Target sequence: MPMHFLQLTDLHIKRPGQLAYRRVDSAAYLSRCVAHILAQPEKPDAIVLTGDLVDAGAPEEYAHLRAVLAPLDAAGIRMLPVLGNHDGRDAAREAFADWLAPIPADAQDTHALQYWTDIGDVRLIVIDTLDSGHPGGRLGVQCLDWLAEALARETQRPTVIAMHHPPFATGIGHMDVQSLAPEDIPAFAQIVRAAGNVERIICGHLHRSIDVRFAGTVASTCPSPAHQVALDLDPNAAPGFVMEPPAYKVHAWVPGQGLVSHLAYVGQFDGPHPFFEPDGRLID

Starting binder sequence: ASKLGGDPEGRELIKYVIRNYMRLWREFMTDEQFARWQRILATDDDEAVERALAEVYEIAKENPEWFV

Predicted complex (target, then binder):
């Protein structure tokens, strides 16, 4: 079985009984995603939560999030959080203390929620783009210096950087004004390019699957298991969401190939059905 | 000091972001601000472009309800 981890993102959990945008029961959507994951034949080695885990950053929302995710905890799956612009750094650190406790102190930043850990042969580096009180992301010099030092500690191991705000423009104008601050991108890109072993940059925020060449690697976003940002490339497009299929990503390390990423849809689907009879003949 | 360091791609990305802000929130800008930002977008002056972004960014920080 190849090592694999899941990326779940932009969960937007609210207090019990509240709906996102008065339409979306985000907790019910996440519950179905959790059940779907547990119904898969193989358990992942970890789940990386790429930010906007709750909607307003309130402790009550984190308690609700933990209750919904509890079956994954009970299955012994590692949970690896990243903060987004809807998260609260202090409340998240408190709510996720047990998830972070196994990570050695020298692998964690003491100020921002940044850390590194290994998932099999792949190193995950989580960076903190939360700029409290602002929807767009920032990477200040302290966060970038920490990242550069983390990358320098291991130059050969294939590495995935997880961050909430994408370091690229998407063409969805109203989201592009609230992504990673464009003035921080050149320094971040230089650090990534210089390292040379960054296999992927995985992001949330856009509630869509988007892929971009970036700094000698691939930077990407992931759909939400709940609501998605409307795909509208008109520069004047009003902000909107659409209930396109709930989804997450499966990131697998394939020996000889590297990291491969699959989009997985949440739901009940007819199958799998065999292609071949038990005797090996193609079913025609 | 300029963070761009003469990087044309970085400068054009900043201009793209400024243009999106100007388009989306035109009604919250004075005519003088809008005209000044339009003139800056026509230059290749890294420091002027960065200062314009900083001004737009400060407005955005004071109005977080504009964002989803």
């Amino acid at each position: 079985m190849p090592m694999h981890f899941l990326q779940l993102t932009d969960l937007h959990i609210k207090r019990p009984g509240q709906l996102a945008y008065r339409r979306v029961d985000s907790a019910a959507y996440l519950s179905r995603c959790v059940a779907h994951i547990l119904a898969q034949p193989e358990k992942p080695d970890a789940i990386v939560l790429t930010g906007d885990l709750v909607d307003a950053g309130a402790p009550e929302e984190y308690a609700h999030l933990r209750a919904v995710l509890a079956p994954l905890d009970a299955a012994g799956i590692r949970m690896l959080p990243v903060l987004g612009n809807h998260d609260g750094r202090d409340a998240a650190r408190e709510a996720f203390a047990d998830w972070l406790a196994p990570i050695p102190a020298d692998a964690q930043d003491t100020h921002a929620l940044q850390y590194w850990t290994d998932i099999g042969d792949v190193r995950l580096i989580v960076i903190d783009t939360l700029d409290s009180g602002h929807p767009g992301g920032r990477l200040g010099v302290q966060c970038l210096d920490w990242l550069a030092e983390a990358l320098a500690r291991e130059t050969q191991r294939p590495t995935v950087i997880a961050m909430h705000h994408p370091p690229f423009a998407t063409g969805i104008g109203h989201m592009d004004v609230q992504s990673l601050a464009p003035e921080d991108i050149p320094a971040f890109a230089q650090i990534v390019r210089a390292a040379g072993n960054v296999e992927r940059i995985i992001c949330g925020h856009l509630h869509r699957s988007i892929d971009v060449r970036f700094a000698g690697t691939v930077a990407s976003t992931c759909p939400s298991p709940a609501h998605q940002v409307a795909l509208d490339l008109d520069p004047n497009a009003a902000p909107g969401f659409v209930m396109e299929p709930p989804a997450y990503k499966v990131h697998a390390w394939v020996p000889g190939q590297g990291l491969v990423s699959h989009l997985a849809y949440v739901g009940q689907f007819d199958g799998p059905h065999p292609f071949f009879e038990p005797d090996g003949r193609l079913i025609d | 000091a300029s963070k761009l360091g003469g990087d044309p791609e970085g400068r054009e990305l900043i201009k793209y972001v400024i243009r999106n802000y100007m388009r989306l929130w035109r009604e919250f800008m004075t005519d003088e601000q809008f005209a000044r930002w339009q003139r800056i977008l026509a230059t290749d002056d890294d420091e002027a472009v960065e200062r314009a972004l900083a001004e737009v960014y400060e407005i955005a920080k004071e109005n977080p309800e504009w964002f989803v």

The target is a calcineurin-like phosphoesterase domain-containing protein from Betaproteobacteria, and the binder is a 68-residue minibinder. Binder helix 1 lies along the target stretch from Ala169 to Pro182 and reaches the loop at Pro235 and Asn236. Helix 3 and the binder's tail meet target His134 and Pro135, while binder Lys3 faces the acidic target pair Glu183 and Asp184.

All structures and binding effects here are computed, not measured. Each mutant is compared with the parent, meaning the best design so far, and its swaps are kept only if it becomes the new parent.

## Mutant 1: V17I

Does V17I render the binder less effective at binding the target?

Result: No, it is predicted to be about equally effective. In helix 1, Val17 rests against target Pro182, whereas Ile17 meets Asp176 and Val177, apparently an even trade.

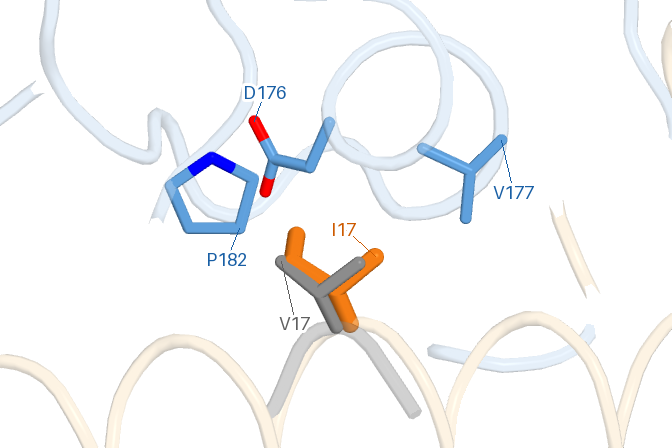
V17I, with the old side chain gray, the new one orange, and target Asp176, Val177 and Pro182 blue. These views use one predicted model apiece and draw its polar contacts as dashes; some don't hold up in repeat predictions, and the text doesn't count them.

## Mutant 2: L24Q

Should I expect L24Q to leave binding intact, or change it?

Result: Expect it to stay about intact. Leu24 in helix 1 sits against target His174 and Val177, while polar Gln24 only grazes His174 and the Ala237–Pro239 loop. Binder Tyr21 also loses its hydrogen bond to the target Val177 backbone, at no evident cost.

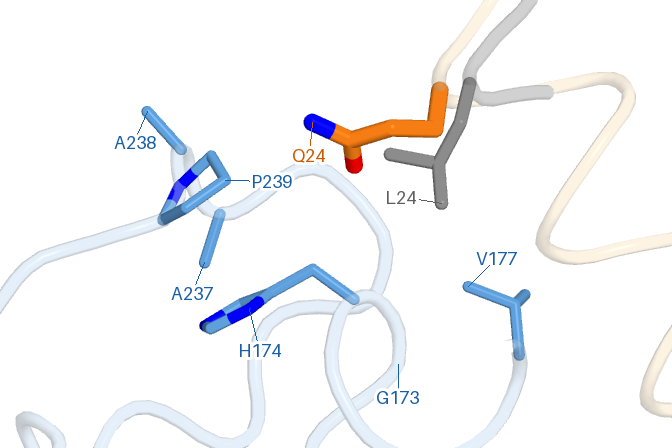
L24Q beside target His174, Val177 and Ala237–Pro239.

## Mutant 3: V68Q

Is V68Q affinity-enhancing, affinity-reducing or affinity-neutral?

Result: Affinity-reducing, as modelled. The binder's terminal Val68 lightly brushes target Asn85, His86, Met175 and Gln178. The mutant cannot be placed reliably, and such faint contacts do not explain the loss.

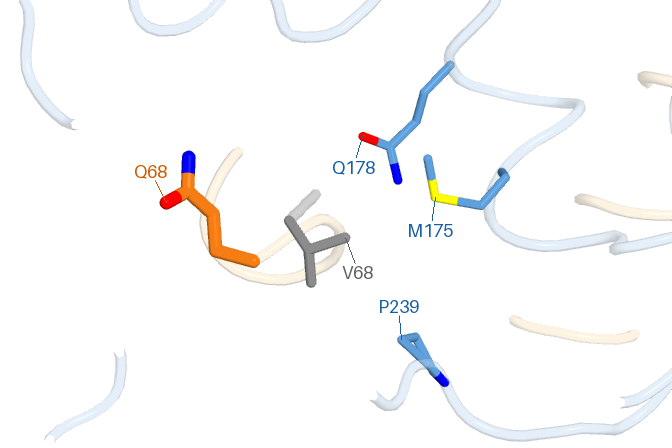
V68Q with target Met175, Gln178 and Pro239.

## Mutant 4: K3R

If I introduce K3R, what happens to binding?

Result: Predicted binding stays about level. Lys3, in a binder loop, forms salt bridges with target Glu183 and Asp184, close to the like-charged Arg138. Arg3 still touches Glu183 and bridges to Asp184, which may be enough in this parent.

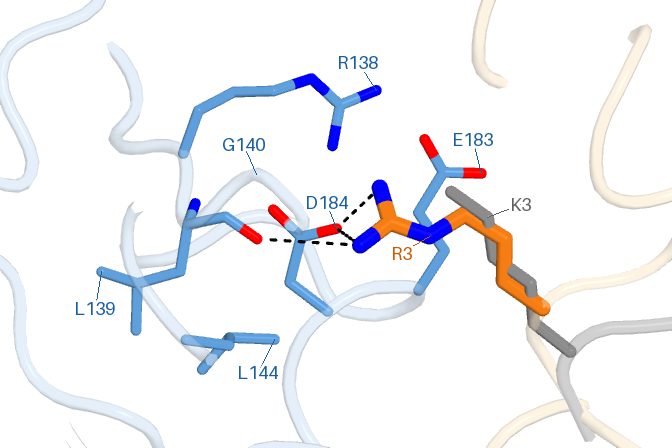
K3R among target Arg138, Glu183 and Asp184.

## Mutant 5: Y16N

How does Y16N affect the thermodynamic favourability of binding?

Result: It is predicted to go down. Tyr16 in helix 1 lies against target Ala169 and Asp176 and hydrogen-bonds to the latter. The mutant has no dependable modelled position, but asparagine is probably too short to do both jobs.

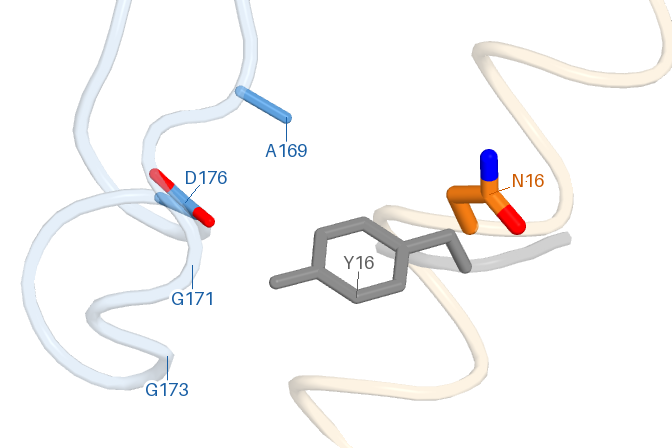
Y16N near target Ala169, Gly173 and Asp176.

## Mutant 6: Y16S+Y21T

Does Y16S+Y21T improve complementarity at the interface?

Result: No, predicted binding worsens, and the placement is uncertain. Small polar residues replace both Tyr16, with its hold on target Asp176, and Tyr21, which touches target Val177 and bonds to its backbone. The share of each helix 1 swap is unknown, though mutant 5 suggests losing Tyr16 could suffice.

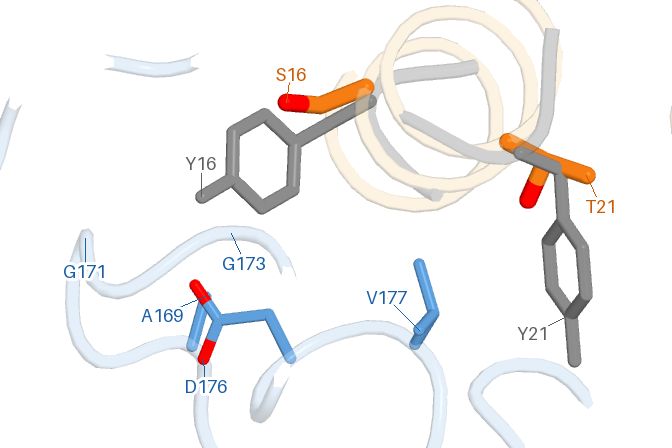
Y16S+Y21T laid onto the parent's pose, with target Ala169, Asp176 and Val177.

## Mutant 7: Y21F+K61Y

Does Y21F+K61Y make the binder less effective?

Result: No, it is predicted to be far more effective, and becomes the parent. Phe21 stays against target Val177 without the hydrogen bond. In helix 3, Lys61 touches target His134, while Tyr61 covers Pro135 too, plausibly because an aromatic face suits these rings. Elsewhere, binder Trp66 gains contact with target Ala238 and Pro239, and the binder's Val68 backbone hydrogen-bonds to target Gln178. This mutant alone cannot divide the credit.

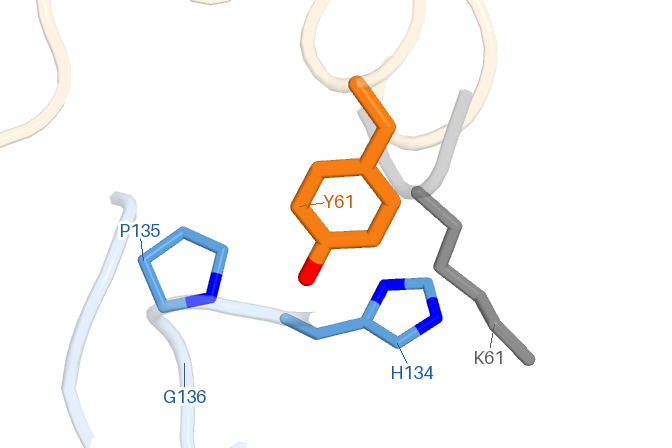
K61Y beside target His134, Pro135 and Gly136.

## Mutant 8: L24F

Should I expect L24F to preserve binding, or change it?

Result: Expect a large change for the worse. Leu24 touches target His174 in this parent, and Phe24 adds Gly173, Asn236, Ala237 and Pro239. Binder Trp25 and Tyr57 also gain contacts, but Tyr61 leaves target Pro135, and Trp66 leaves target Ala238 and Pro239. The bulky ring may shift how the whole binder sits.

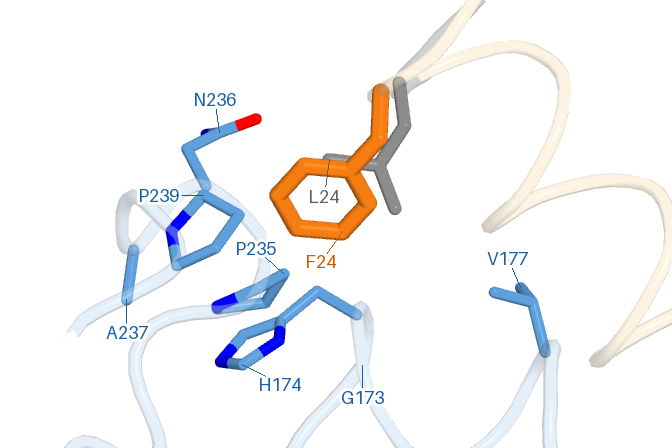
L24F with target Gly173, His174, Asn236, Ala237 and Pro239.

## Mutant 9: Y16I+Y61A

Is Y16I+Y61A affinity-enhancing, affinity-reducing or affinity-neutral?

Result: Strongly affinity-reducing in the prediction, with no trustworthy bound arrangement. Ile16 cannot replace the tyrosine's hydrogen bond to target Asp176, and Ala61 has no ring to cover target His134 and Pro135. Either loss, or both, could be responsible.

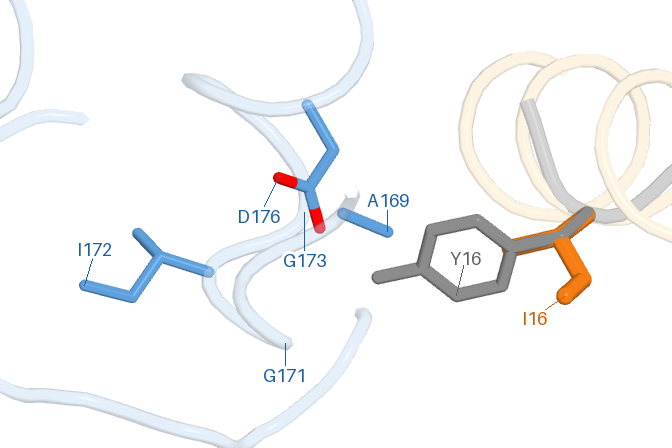
Y16I laid onto the parent's pose, with target Ala169, Ile172 and Asp176.

## Mutant 10: K3R

If I introduce K3R into the current parent, what happens to binding?

Result: Predicted binding decreases sharply. Here Lys3 bridges to target Asp184, and Arg3 adds a bridge to Glu183, still near Arg138. Farther away, binder Tyr61 loses target Pro135, and Trp66 loses target Ala238 and Pro239. The local contacts do not explain the drop, and a swap tolerated in one parent can evidently be costly in another.

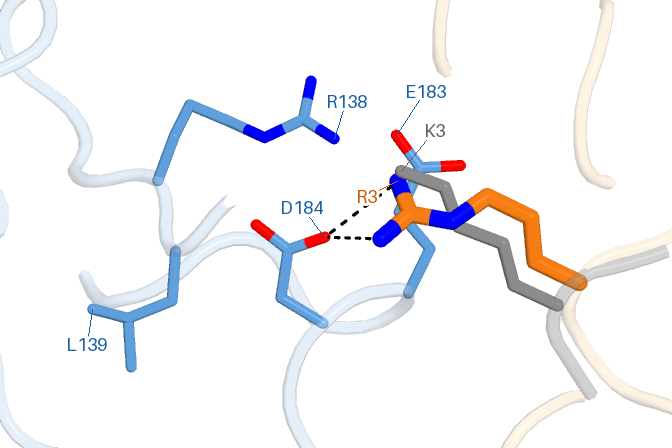
K3R with target Arg138, Leu139, Glu183 and Asp184.

## Mutant 11: Y57R

How does Y57R affect the thermodynamic favourability of binding?

Result: It is computed to go up, making this the new parent. Tyr57 in helix 3 hydrogen-bonds to target Asp131 in the starting design, but by now only skims Val177, Ala181 and Pro182. Arg57 forms a salt bridge with target Glu183, which likely outweighs repulsion from nearby Arg138.

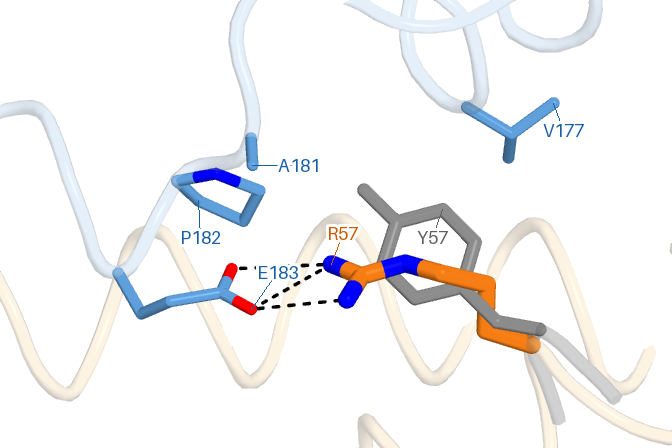
Y57R near target Val177, Ala181, Pro182 and Glu183.

## Mutant 12: Y61R

Does Y61R improve complementarity with the target?

Result: No, modelled binding worsens. Arg61 keeps target His134, bridges to Asp131 and hydrogen-bonds to the Ser132 backbone, but gives up Pro135. Among other shifts, binder Arg57 switches from target Glu183 to Asp131. The new polar links seem not to repay the lost ring contact and the rearrangement.

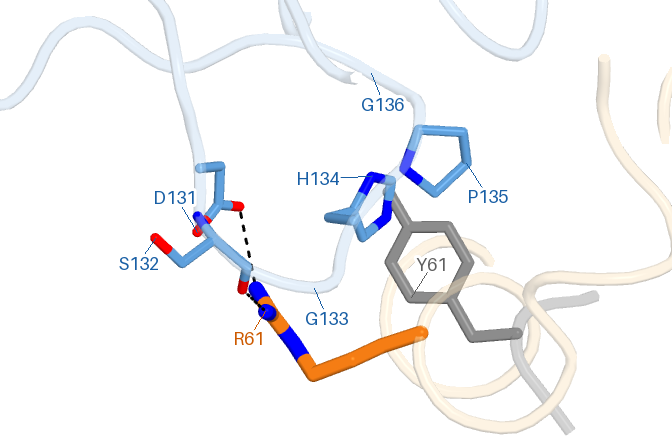
Y61R beside target Asp131, Ser132, His134 and Pro135.

## Mutant 13: L53Y+F67M

Does L53Y+F67M render the binder less effective?

Result: Yes, it is predicted to be less effective. In helix 3, Tyr53 extends leucine's contact with target Pro182 to Ala181 and Glu183. In the tail, Met67 keeps target Pro135 but trades Gln178 for His86 and His134. Binder Arg57 again turns from target Glu183 to Asp131, and Tyr61 loses target Pro135. These shifts may matter, but neither swap can be blamed alone.

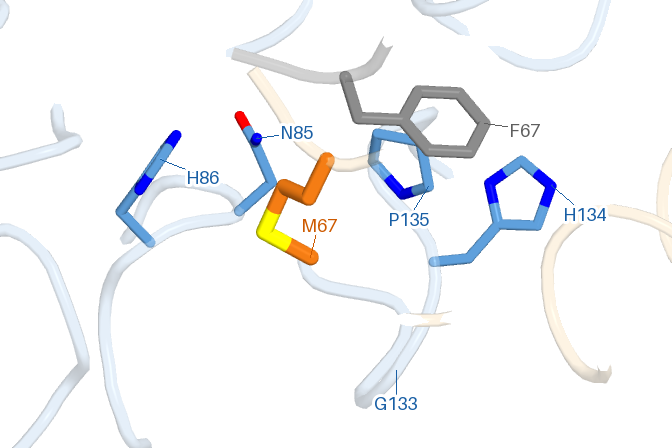
F67M, with the parent laid onto the new pose, near target His86, His134 and Pro135.

## Mutant 14: F21Y

Should I expect F21Y to leave binding intact, or change it?

Result: Expect it to remain about intact, so the parent keeps Phe21. Both rings touch target Val177, and the restored hydrogen bond to its backbone brings no clear benefit. This points to K61Y as the main contributor in mutant 7, although the parent now also carries Arg57.

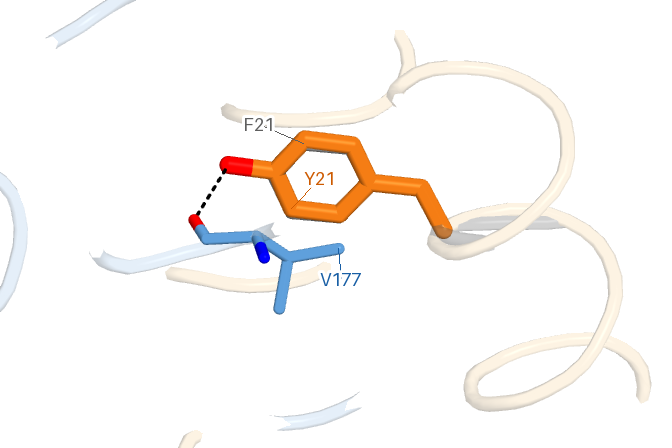
F21Y beside target Val177.

## Mutant 15: R57A

Is R57A affinity-enhancing, affinity-reducing or affinity-neutral?

Result: Strongly affinity-reducing, as computed. Ala57 forfeits the salt bridge to target Glu183 and scarcely reaches His134. Despite gains elsewhere, binder Tyr61, Trp66 and Phe67 lose target Pro135, Pro239 and Gln178, respectively. The long, charged Arg57 may help hold this end of the binder in place.

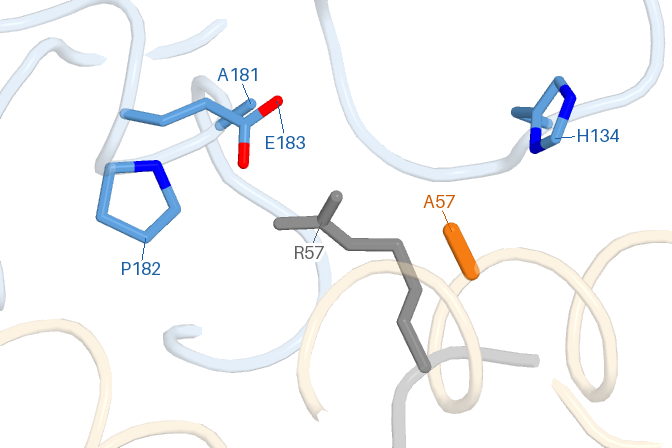
R57A with target His134, Ala181, Pro182 and Glu183.

## Mutant 16: W66K

If I introduce W66K, what happens to binding?

Result: Predicted binding increases, and this becomes the parent. Trp66 in the tail rests against target Ala238 and Pro239, whereas Lys66 only brushes Pro239. The binder's Val68 backbone also loses its bond to target Gln178. These contacts do not explain the gain, and they caution against blaming earlier drops on lost Trp66 contacts.

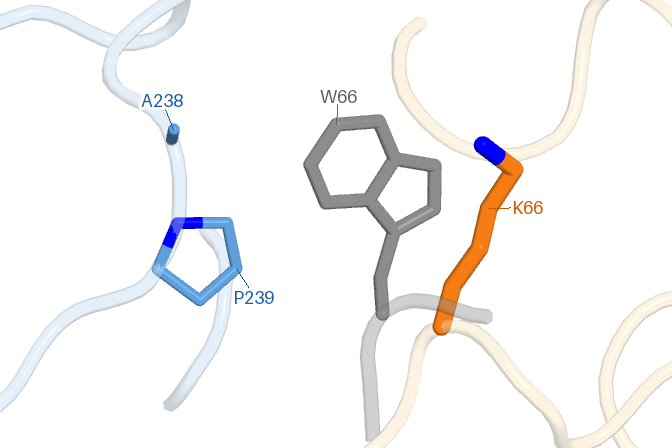
W66K near target Ala238 and Pro239.

## Mutant 17: R23W

How does R23W affect the thermodynamic favourability of binding?

Result: It is predicted to go down. Arg23 in helix 1 lies along target Pro235 and Asn236, while Trp23 makes only glancing contact with Asn236. A flexible side chain probably follows this loop better than a rigid ring.

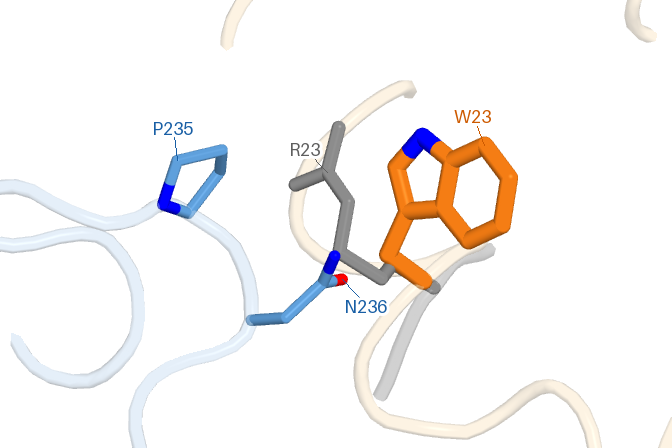
R23W beside target Pro235 and Asn236.

## The best design and what the target favors

The best design carries Y21F+Y57R+K61Y+W66K and is predicted to bind far better than the start, with a confidently modelled interface.

Final sequence: ASKLGGDPEGRELIKYVIRNFMRLWREFMTDEQFARWQRILATDDDEAVERALAEVREIAYENPEKFV

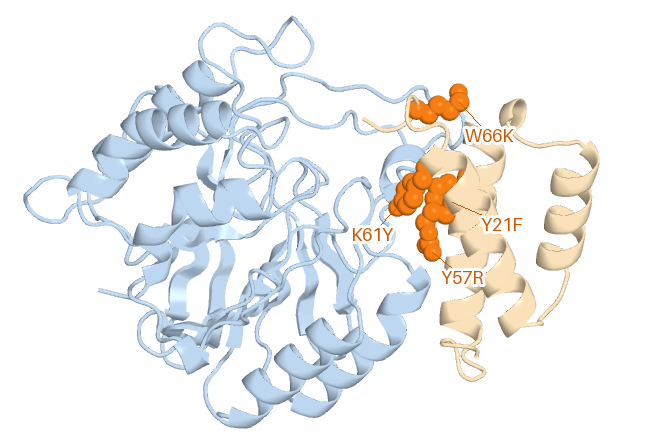
The final complex, with the target pale blue, the binder pale orange, and the side chains that differ from the start as orange spheres.

The predictions favor a largely hydrophobic binder face, with Leu13, Ile14, Val17 and Leu53 around target Pro182, and Phe21, Leu24 and Trp25 around target Val177. The clearest preferences are tyrosine at binder position 16 against target Ala169 and Asp176, arginine at 57 paired with target Glu183, and tyrosine at 61 over target His134 and Pro135. Arginine at binder position 23 and lysine at 66 both fare better than tryptophan. In the parents tested, position 17 accepts valine or isoleucine, and 21 accepts phenylalanine or tyrosine.

The predictions argue against smaller residues at binder position 16, alanine at 57, arginine at 61, phenylalanine at 24 and the pair L53Y+F67M. Lysine is safer than arginine at position 3. Extra contacts alone are a poor guide, since the mutants that add them while drawing binder residue 61 off target Pro135 are all predicted to bind less well.